Side-chain changes in a minibinder against a Desulfobacterales metal-binding protein

A surface that places exposed aromatic rings beside charged side chains poses a mixed chemical problem: a binder has to cover the oily parts without stripping water from charges that it leaves unpaired. The site on this metal-binding protein from Desulfobacterales was such a surface, formed mainly by a helix and nearby loops.

Target sequence: MNSELNSKASGHVALDELFQTKGYTDYKWINPKEIIVSQWARIKCMFGCGKYGNNSSCPPNVPSVAECEKFFHEYSDAVIFRYQKKVDKPGDRHKWSRKVNSDLLKLERAVFFSNYPKAFLFFMDSCSICAECTGERVTCKEPRLSRPSPEAFAVDVFSTVRRFGFPIEVLSDYSQAMNRFSFLMIQ

Starting minibinder, 66 residues: QIIIKDKERAKEMLKLFLLRYGPPELSKESIEKLIKNIEEIVGFDDGDDFIFKLKLKDGSEKEYRF

A model of the two together, with the target as the first chain:
């Protein structure tokens, strides 16, 4: 017990340094069992998102809701990162998220190299690596770089980030920057 | 900067890196054959990339960047 707690705290110190050196300062360590996984989030994808069935890393190309919950419960440690940006045009959001996600893949590799071989990234927004997605997991052109968003794994992102105290409910006017989130599963 | 000098740990990490981030056409069998022939290996971060430097049993040297 004590040696495990000391090892976890030491690992967080080292990873905090890594994160901050790479410019990540707006994040929280979380217990993955408290990530809110819900059938409602999956229903929103099915009936509310044009990427359902059209993105290799969105439903139905990802596990069931129950399987996604079991996946999160295999972890003891994760991080939620927050991003804020006001984008001038709708298309600029995709350019922004591609850049953010490209940098996050580098961070995933760094955590992997730091002795966390189960490090697994959830993208900010749906995967947009390819100009045109094949829409199927089996034919994905970038199968080792593509990652799901938390929403694709049935995460209720809004409720989850509120649970962890991210200050997102104060945005009330049109001129304010959007908040977007990514998760990094550690161990 | 992080350095992995333990041979068995570095071999396992390289295997996992190749399976996770390597070219899709690189087969598991080819990766396992490579790992089996490693005589010396070190892993390290050069500030930009994660690097494995290795010496094979035939004396040849290889480098992998991720």
């Amino acid at each position: 017990m004590n040696s495990e707690l000391n090892s976890k705290a030491s690992g967080h110190v080292a990873l905090d340094e890594l994160f901050q050196t790479k410019g990540y300062t707006d994040y929280k360590w979380i217990n993955p069992k408290e990530i809110i996984v819900s059938q409602w989030a999956r229903i929103k994808c099915m009936f509310g998102c044009g990427k359902y069935g059209n993105n290799s890393s969105c439903p139905p190309n990802v596990p069931s809701v129950a399987e996604c919950e079991k996946f999160f419960h295999e972890y003891s440690d994760a991080v939620i990162f927050r991003y804020q940006k006001k984008v001038d045009k709708p298309g600029d959001r995709h350019k922004w998220s591609r850049k953010v996600n490209s940098d996050l893949l580098k961070l995933e590799r760094a955590v992997f190299f730091s002795n966390y071989p189960k490090a697994f990234l959830f993208f900010m927004d749906s995967c947009s690596i390819c100009a045109e997605c094949t829409g199927e997991r089996v034919t994905c052109k970038e199968p080792r770089l593509s990652r799901p968003s938390p929403e694709a794994f049935a995460v209720d992102v809004f409720s989850t980030v509120r649970r962890f105290g991210f200050p997102i409910e104060v945005l009330s006017d049109y001129s304010q920057a959007m908040n977007r989130f990514s998760f990094l599963m550690i161990q | 900067q992080i350095i992995i000098k333990d041979k068995e740990r570095a071999k396992e990490m390289l295997k996992l890196f190749l399976l996770r981030y390597g070219p899709p056409e690189l087969s598991k069998e080819s990766i396992e054959k490579l790992i089996k022939n490693i005589e010396e290996i070190v892993g390290f971060d050069d500030g930009d990339d994660f690097i494995f430097k290795l010496k094979l049993k035939d004396g040849s040297e290889k480098e992998y960047r991720f």

Each candidate was made from the parent sequence, meaning the best design up to that point, and compared with it. All structures were computed, and the changes in binding estimated from them have not been tested by experiment.

The first candidate, Tyr21Trp, was predicted to weaken binding. Tyr21, in the binder's first helix, hydrogen-bonded to target Glu108 and rested against target Arg109 and Phe112. Tryptophan preserved the packing but lost the hydrogen bond, which suggested that a larger ring could not make up for a well-placed hydroxyl.

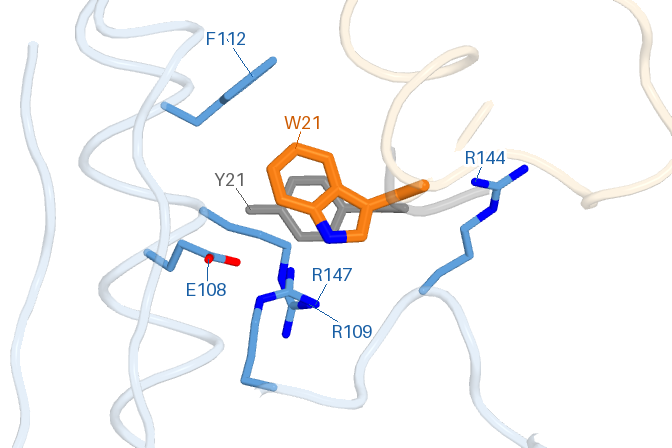
Tyr21Trp is shown with target Glu108, Arg109 and Phe112, with the old side chain in gray, the new one in orange and target residues in blue. Dashes in these pictures mark polar contacts in a single prediction; some don't hold up in repeat predictions, and the text doesn't count them.

Pro24Trp gave a predicted loss. Binder Pro24 lay in the loop after the first helix, against target Pro143, and tryptophan touched the same residue. Because proline's ring restricts the backbone, the cost may have come from a looser or differently shaped loop.

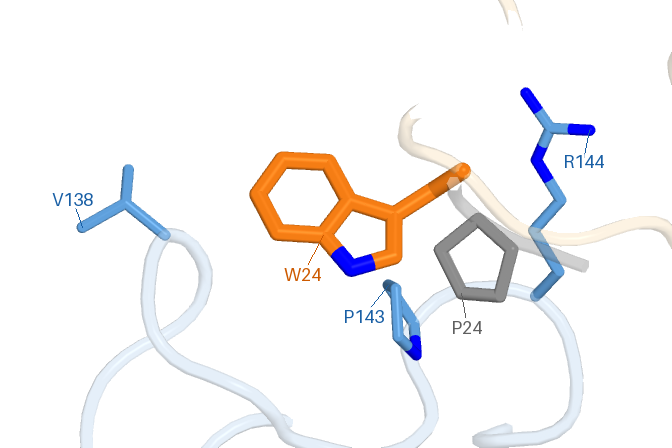
Pro24Trp is shown near target Val138, Pro143 and Arg144.

Met13Gln with Phe50Tyr left predicted affinity about the same. In the binder's first helix, glutamine lay against target Phe113 as methionine had. On its second strand, Tyr50 retained the contacts with target Ala110 and Phe113 but gave up target Arg109, which binder Phe17 now reached. The added polarity appeared to be tolerated, but neither mutation was kept.

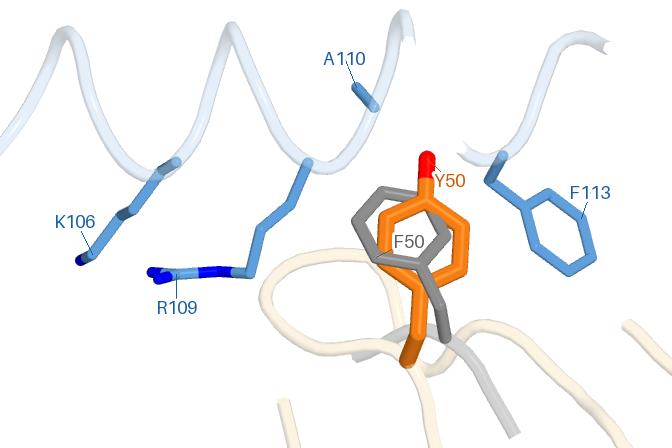
Phe50Tyr is shown beside target Lys106, Arg109, Ala110 and Phe113.

The Arg20Val candidate was predicted to bind far worse. From the first helix, binder Arg20 had formed a salt bridge with target Glu108, leaned on target Phe112 and hydrogen-bonded to the backbone of target Ala119. Short, uncharged valine could supply neither polar interaction, and the variant could not be placed reliably on the target. Arginine's contacts apparently outweighed any repulsion from nearby target Arg147.

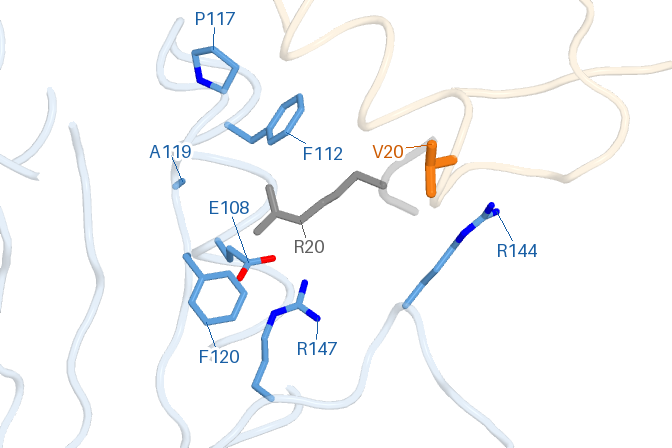
Arg20Val, laid onto the parent's pose, is shown among target Glu108, Phe112, Ala119 and Arg147.

Tyr21Gln brought a large predicted loss, and the model settled on no dependable binding arrangement. Glutamine can form hydrogen bonds, but it has neither tyrosine's reach nor its broad ring. Since tryptophan had cost less, aromatic packing against target Arg109 and Phe112 was probably part of what this position supplied.

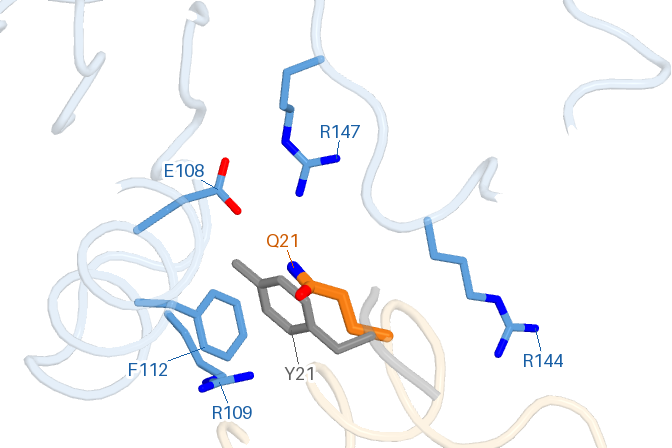
Tyr21Gln appears with target Glu108, Arg109 and Phe112.

With Ile4Val and Leu19Phe together, predicted affinity was lower. Binder Ile4, in a loop near the N terminus, had packed against target Phe113, which the smaller valine only grazed. In the first helix, Leu19 had made a backbone hydrogen bond to target Arg144, whereas phenylalanine held no lasting contact. Either change could have been responsible.

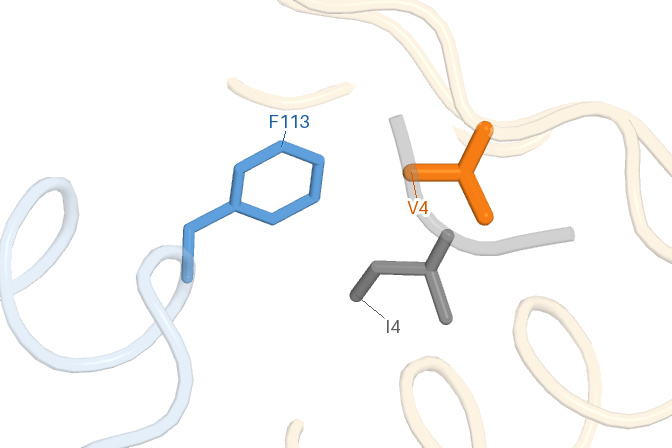
Ile4Val is shown next to target Phe113.

Tyr21Phe combined with Phe44Asn was predicted to weaken binding greatly. The binder's placement became uncertain, so no new contacts could be assigned. The first mutation removed the hydroxyl that bonded to target Glu108. The second replaced a first-strand ring that only brushed target Phe113 but may have supported the binder's fold. Their effects could not be separated.

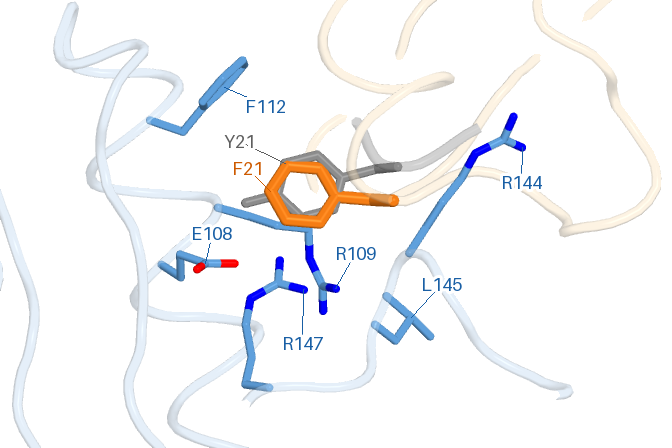
Tyr21Phe is shown with target Glu108, Arg109, Phe112 and Arg144.

Arg9Lys made no appreciable difference to predicted binding and was not retained. Neither side chain at this first-helix position engaged the target consistently, and the exchange preserved the positive charge.

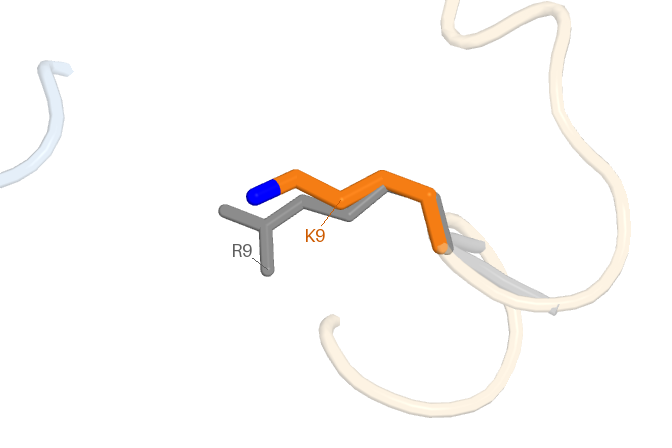
Arg9Lys is shown with the old binder laid onto the new pose and no target residue near enough to draw.

For Leu18Pro, predicted affinity was far lower. Binder Leu18 had made only glancing contact with target Arg144, yet the variant yielded no trustworthy complex. Proline lacks the amide hydrogen used in helical hydrogen bonding, so it plausibly distorted the first helix just ahead of binder Arg20 and Tyr21.

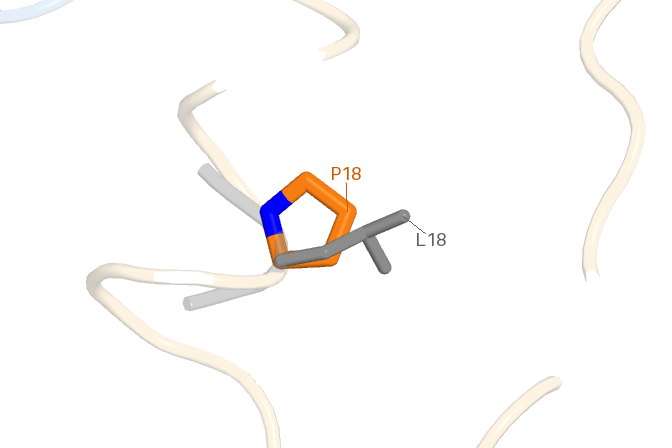
Leu18Pro is shown with no target residue within drawing distance.

Lys5Arg was predicted to strengthen binding. This binder loop position had no persistent target contact before or after, but the interface shifted elsewhere. Binder Ile4 moved from target Phe113 to Ser114 and Asn115, and binder Met13 also reached Asn115. Binder Pro23 lost its backbone hydrogen bond to target Arg144, and binder Phe50 left target Phe113. These exchanges did not clearly explain the gain. Arg5 became part of the parent sequence.

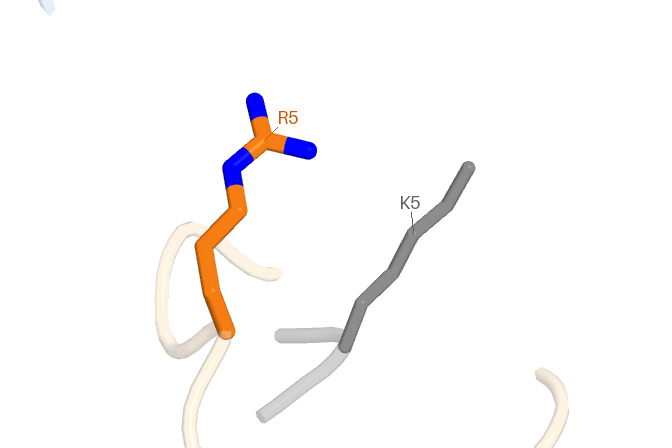
Lys5Arg is shown with the old binder superimposed on the new pose and no target residue close enough to include.

Asp45Glu with Phe50Gln produced a predicted gain, and both were carried forward. On the binder's first strand, the longer Glu45 reached target Phe113, where aspartate had made no regular contact. Phe50 had lain against target Arg109 and Ala110, while Gln50 hydrogen-bonded to Arg109 and packed against both it and target Phe113. An amide can accept a hydrogen bond from arginine, which may have suited this border between charged and nonpolar surface.

Elsewhere, binder Ile4 returned to target Phe113, binder Pro24 met target Pro143, and binder Asp48 gained a salt bridge with target Lys22. The recently acquired contacts of Ile4 and Met13 disappeared. Neither mutation could be credited alone.

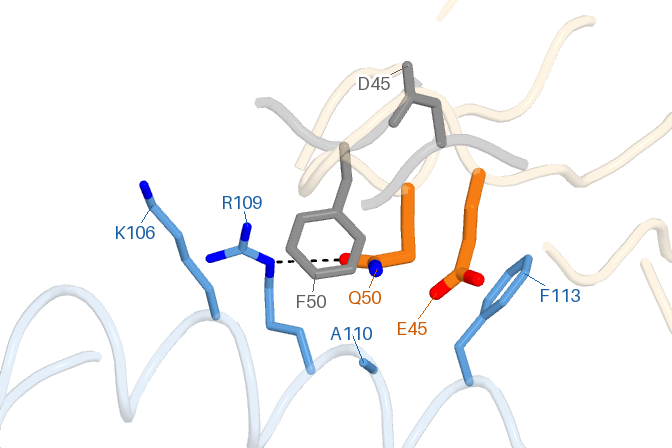
Phe50Gln and Asp45Glu are shown with target Lys106, Arg109, Ala110 and Phe113.

Pro24Tyr was predicted to bind much worse than the new parent sequence. Tyrosine still touched target Pro143, so the contacts did not account for the drop. As with tryptophan, an aromatic ring seemed a poor substitute for proline's compact shape and constrained backbone.

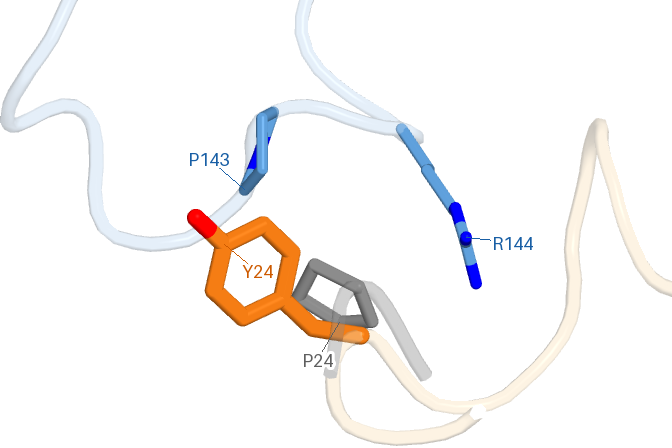
Pro24Tyr appears beside target Pro143 and Arg144.

Pairing Pro24Ala with Phe66Asn led to a large predicted loss. Alanine stayed against target Pro143. On the binder's third strand, Phe66 had made a backbone hydrogen bond to target Arg109, and asparagine merely packed there. Binder Ile2 and Ile4 both came away from target Phe113, and Ile2 also from target Ser114. A more flexible loop or a disturbed fold could have caused this wider loosening.

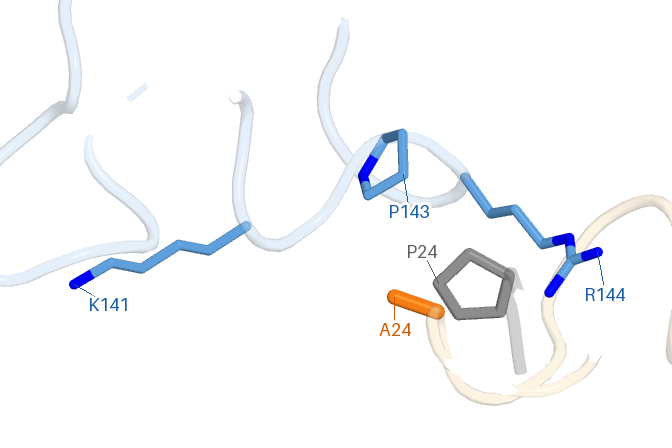
Pro24Ala is shown near target Lys141, Pro143 and Arg144.

Arg9Lys together with Gln50Tyr sharply lowered predicted affinity. Binder position 9 again stayed out of the interface. Tyr50 lay against target Arg109, Ala110 and Phe113 but lacked glutamine's hydrogen bond to Arg109. Binder Ile2, Met13 and Glu45 lost their contacts with target Ser114, Phe112 and Phe113, respectively. Because Arg9Lys alone had been neutral in the starting design, tyrosine was the likelier cause. Its earlier tolerance fitted this reading, since it had then replaced a phenylalanine with no hydrogen bond to lose.

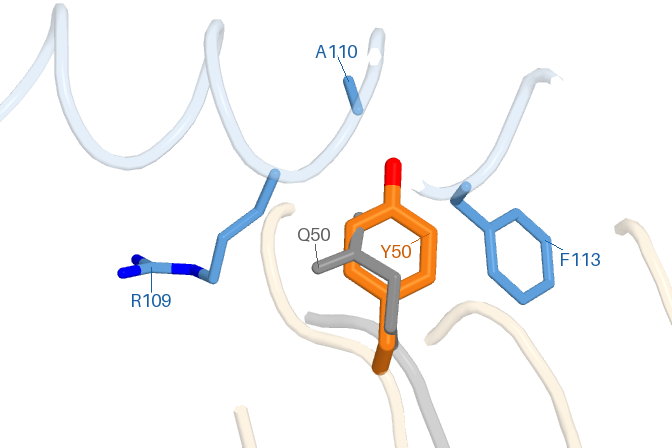
Gln50Tyr is shown with target Arg109, Ala110 and Phe113.

Leu16Trp was predicted to bind about as well as the parent sequence and was not adopted. Both side chains reached from the first helix to target Phe112. The variant lost the packing of binder Tyr21 against Phe112, the backbone hydrogen bond from binder Gly22 to target Arg144, and a salt bridge between binder Asp48 and target Lys106. The broader indole surface may have offset these losses.

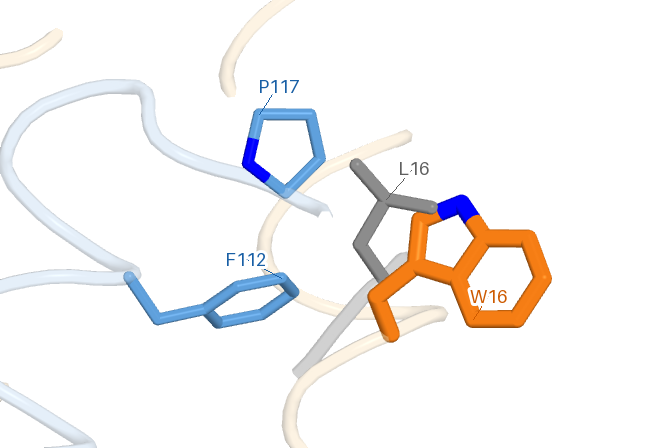
Leu16Trp is shown beside target Phe112 and Pro117.

Leu16Ile with Leu26Asp was predicted to weaken binding. Isoleucine remained on target Phe112, and Asp26, in a binder loop, made a backbone hydrogen bond to target Arg144, which leucine had scarcely reached. Binder Tyr21, Gly22 and Asp48 lost the same contacts as with Leu16Trp, so those losses alone did not explain the result. Isoleucine's branching near the helix backbone or the new charge might have contributed.

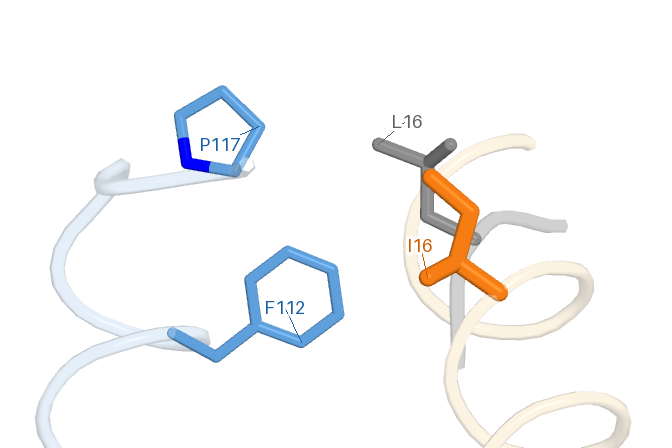
Leu16Ile appears with target Phe112 and Pro117.

Phe17Met raised predicted affinity and was kept. In the first helix, binder Phe17 had touched target Arg109, Phe112 and Phe113. Methionine retained Arg109 and Phe112, while neighboring binder Leu16 gained a contact with target Pro117. A slimmer, flexible side chain may have let the helix settle more comfortably while still covering nonpolar surface.

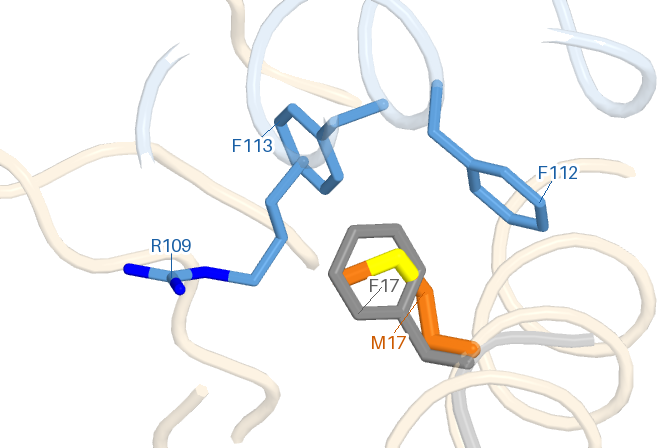
Phe17Met is shown with target Arg109, Phe112 and Phe113.

Arg20Phe with Tyr21Ile was predicted to bind far worse, and no reliable bound position emerged. Together the mutations removed the groups that had bonded to target Glu108 and the backbone of target Ala119. In line with the earlier changes at these positions, hydrophobic bulk appeared unable to replace that polar pairing.

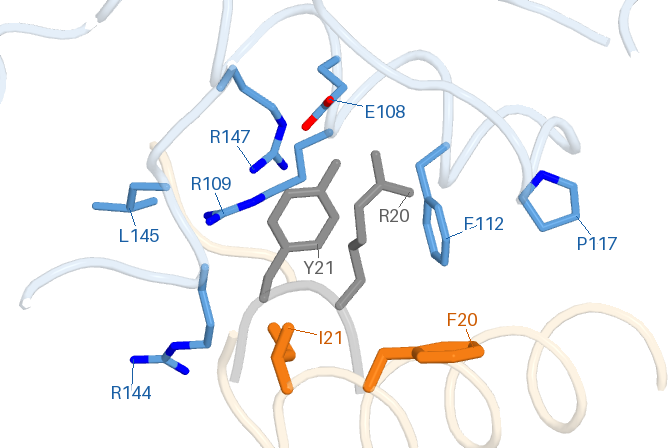
Arg20Phe and Tyr21Ile are shown among target Glu108, Arg109, Phe112 and Arg147.

The best design overall carried Lys5Arg, Phe17Met, Asp45Glu and Phe50Gln. It was predicted to bind far better than the starting design, and its interface was modeled with confidence.

Final sequence: QIIIRDKERAKEMLKLMLLRYGPPELSKESIEKLIKNIEEIVGFEDGDDQIFKLKLKDGSEKEYRF

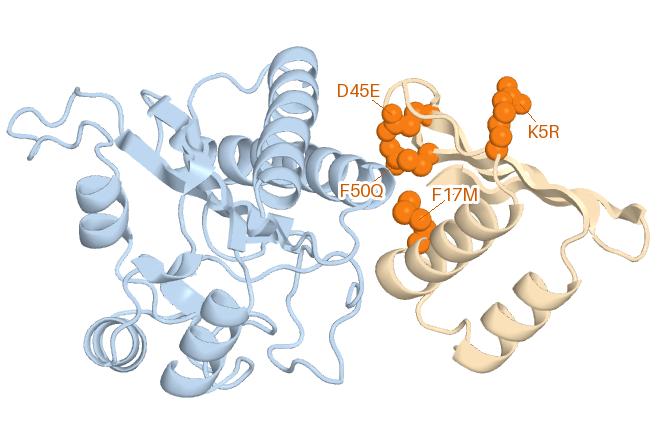
The final complex is shown with the target in pale blue, the binder in pale orange and the side chains that differ from the start as orange spheres.

The predictions favored a binder anchored by Arg20 and Tyr21, which combined polar bonds to target Glu108 with packing against target Phe112. Around them, nonpolar side chains at binder positions 2, 4, 13, 16, 17 and 52 covered target Phe112 and Phe113, with methionine preferred to phenylalanine at 17 and room for tryptophan at 16. The end of the first helix and the following loop made backbone hydrogen bonds to target Arg144 and set Pro24 against target Pro143. On the binder's strands, the favored pair was Glu45, long enough to reach Phe113, and Gln50, able to hydrogen-bond to target Arg109, while Asp48 between them paired with target Lys22 and Lys106. Arginine was preferred at binder position 5 for no evident structural reason. The predictions argued against replacing Arg20, Tyr21 or Pro24, putting proline into the helix at position 18, and probably returning an aromatic ring to position 50.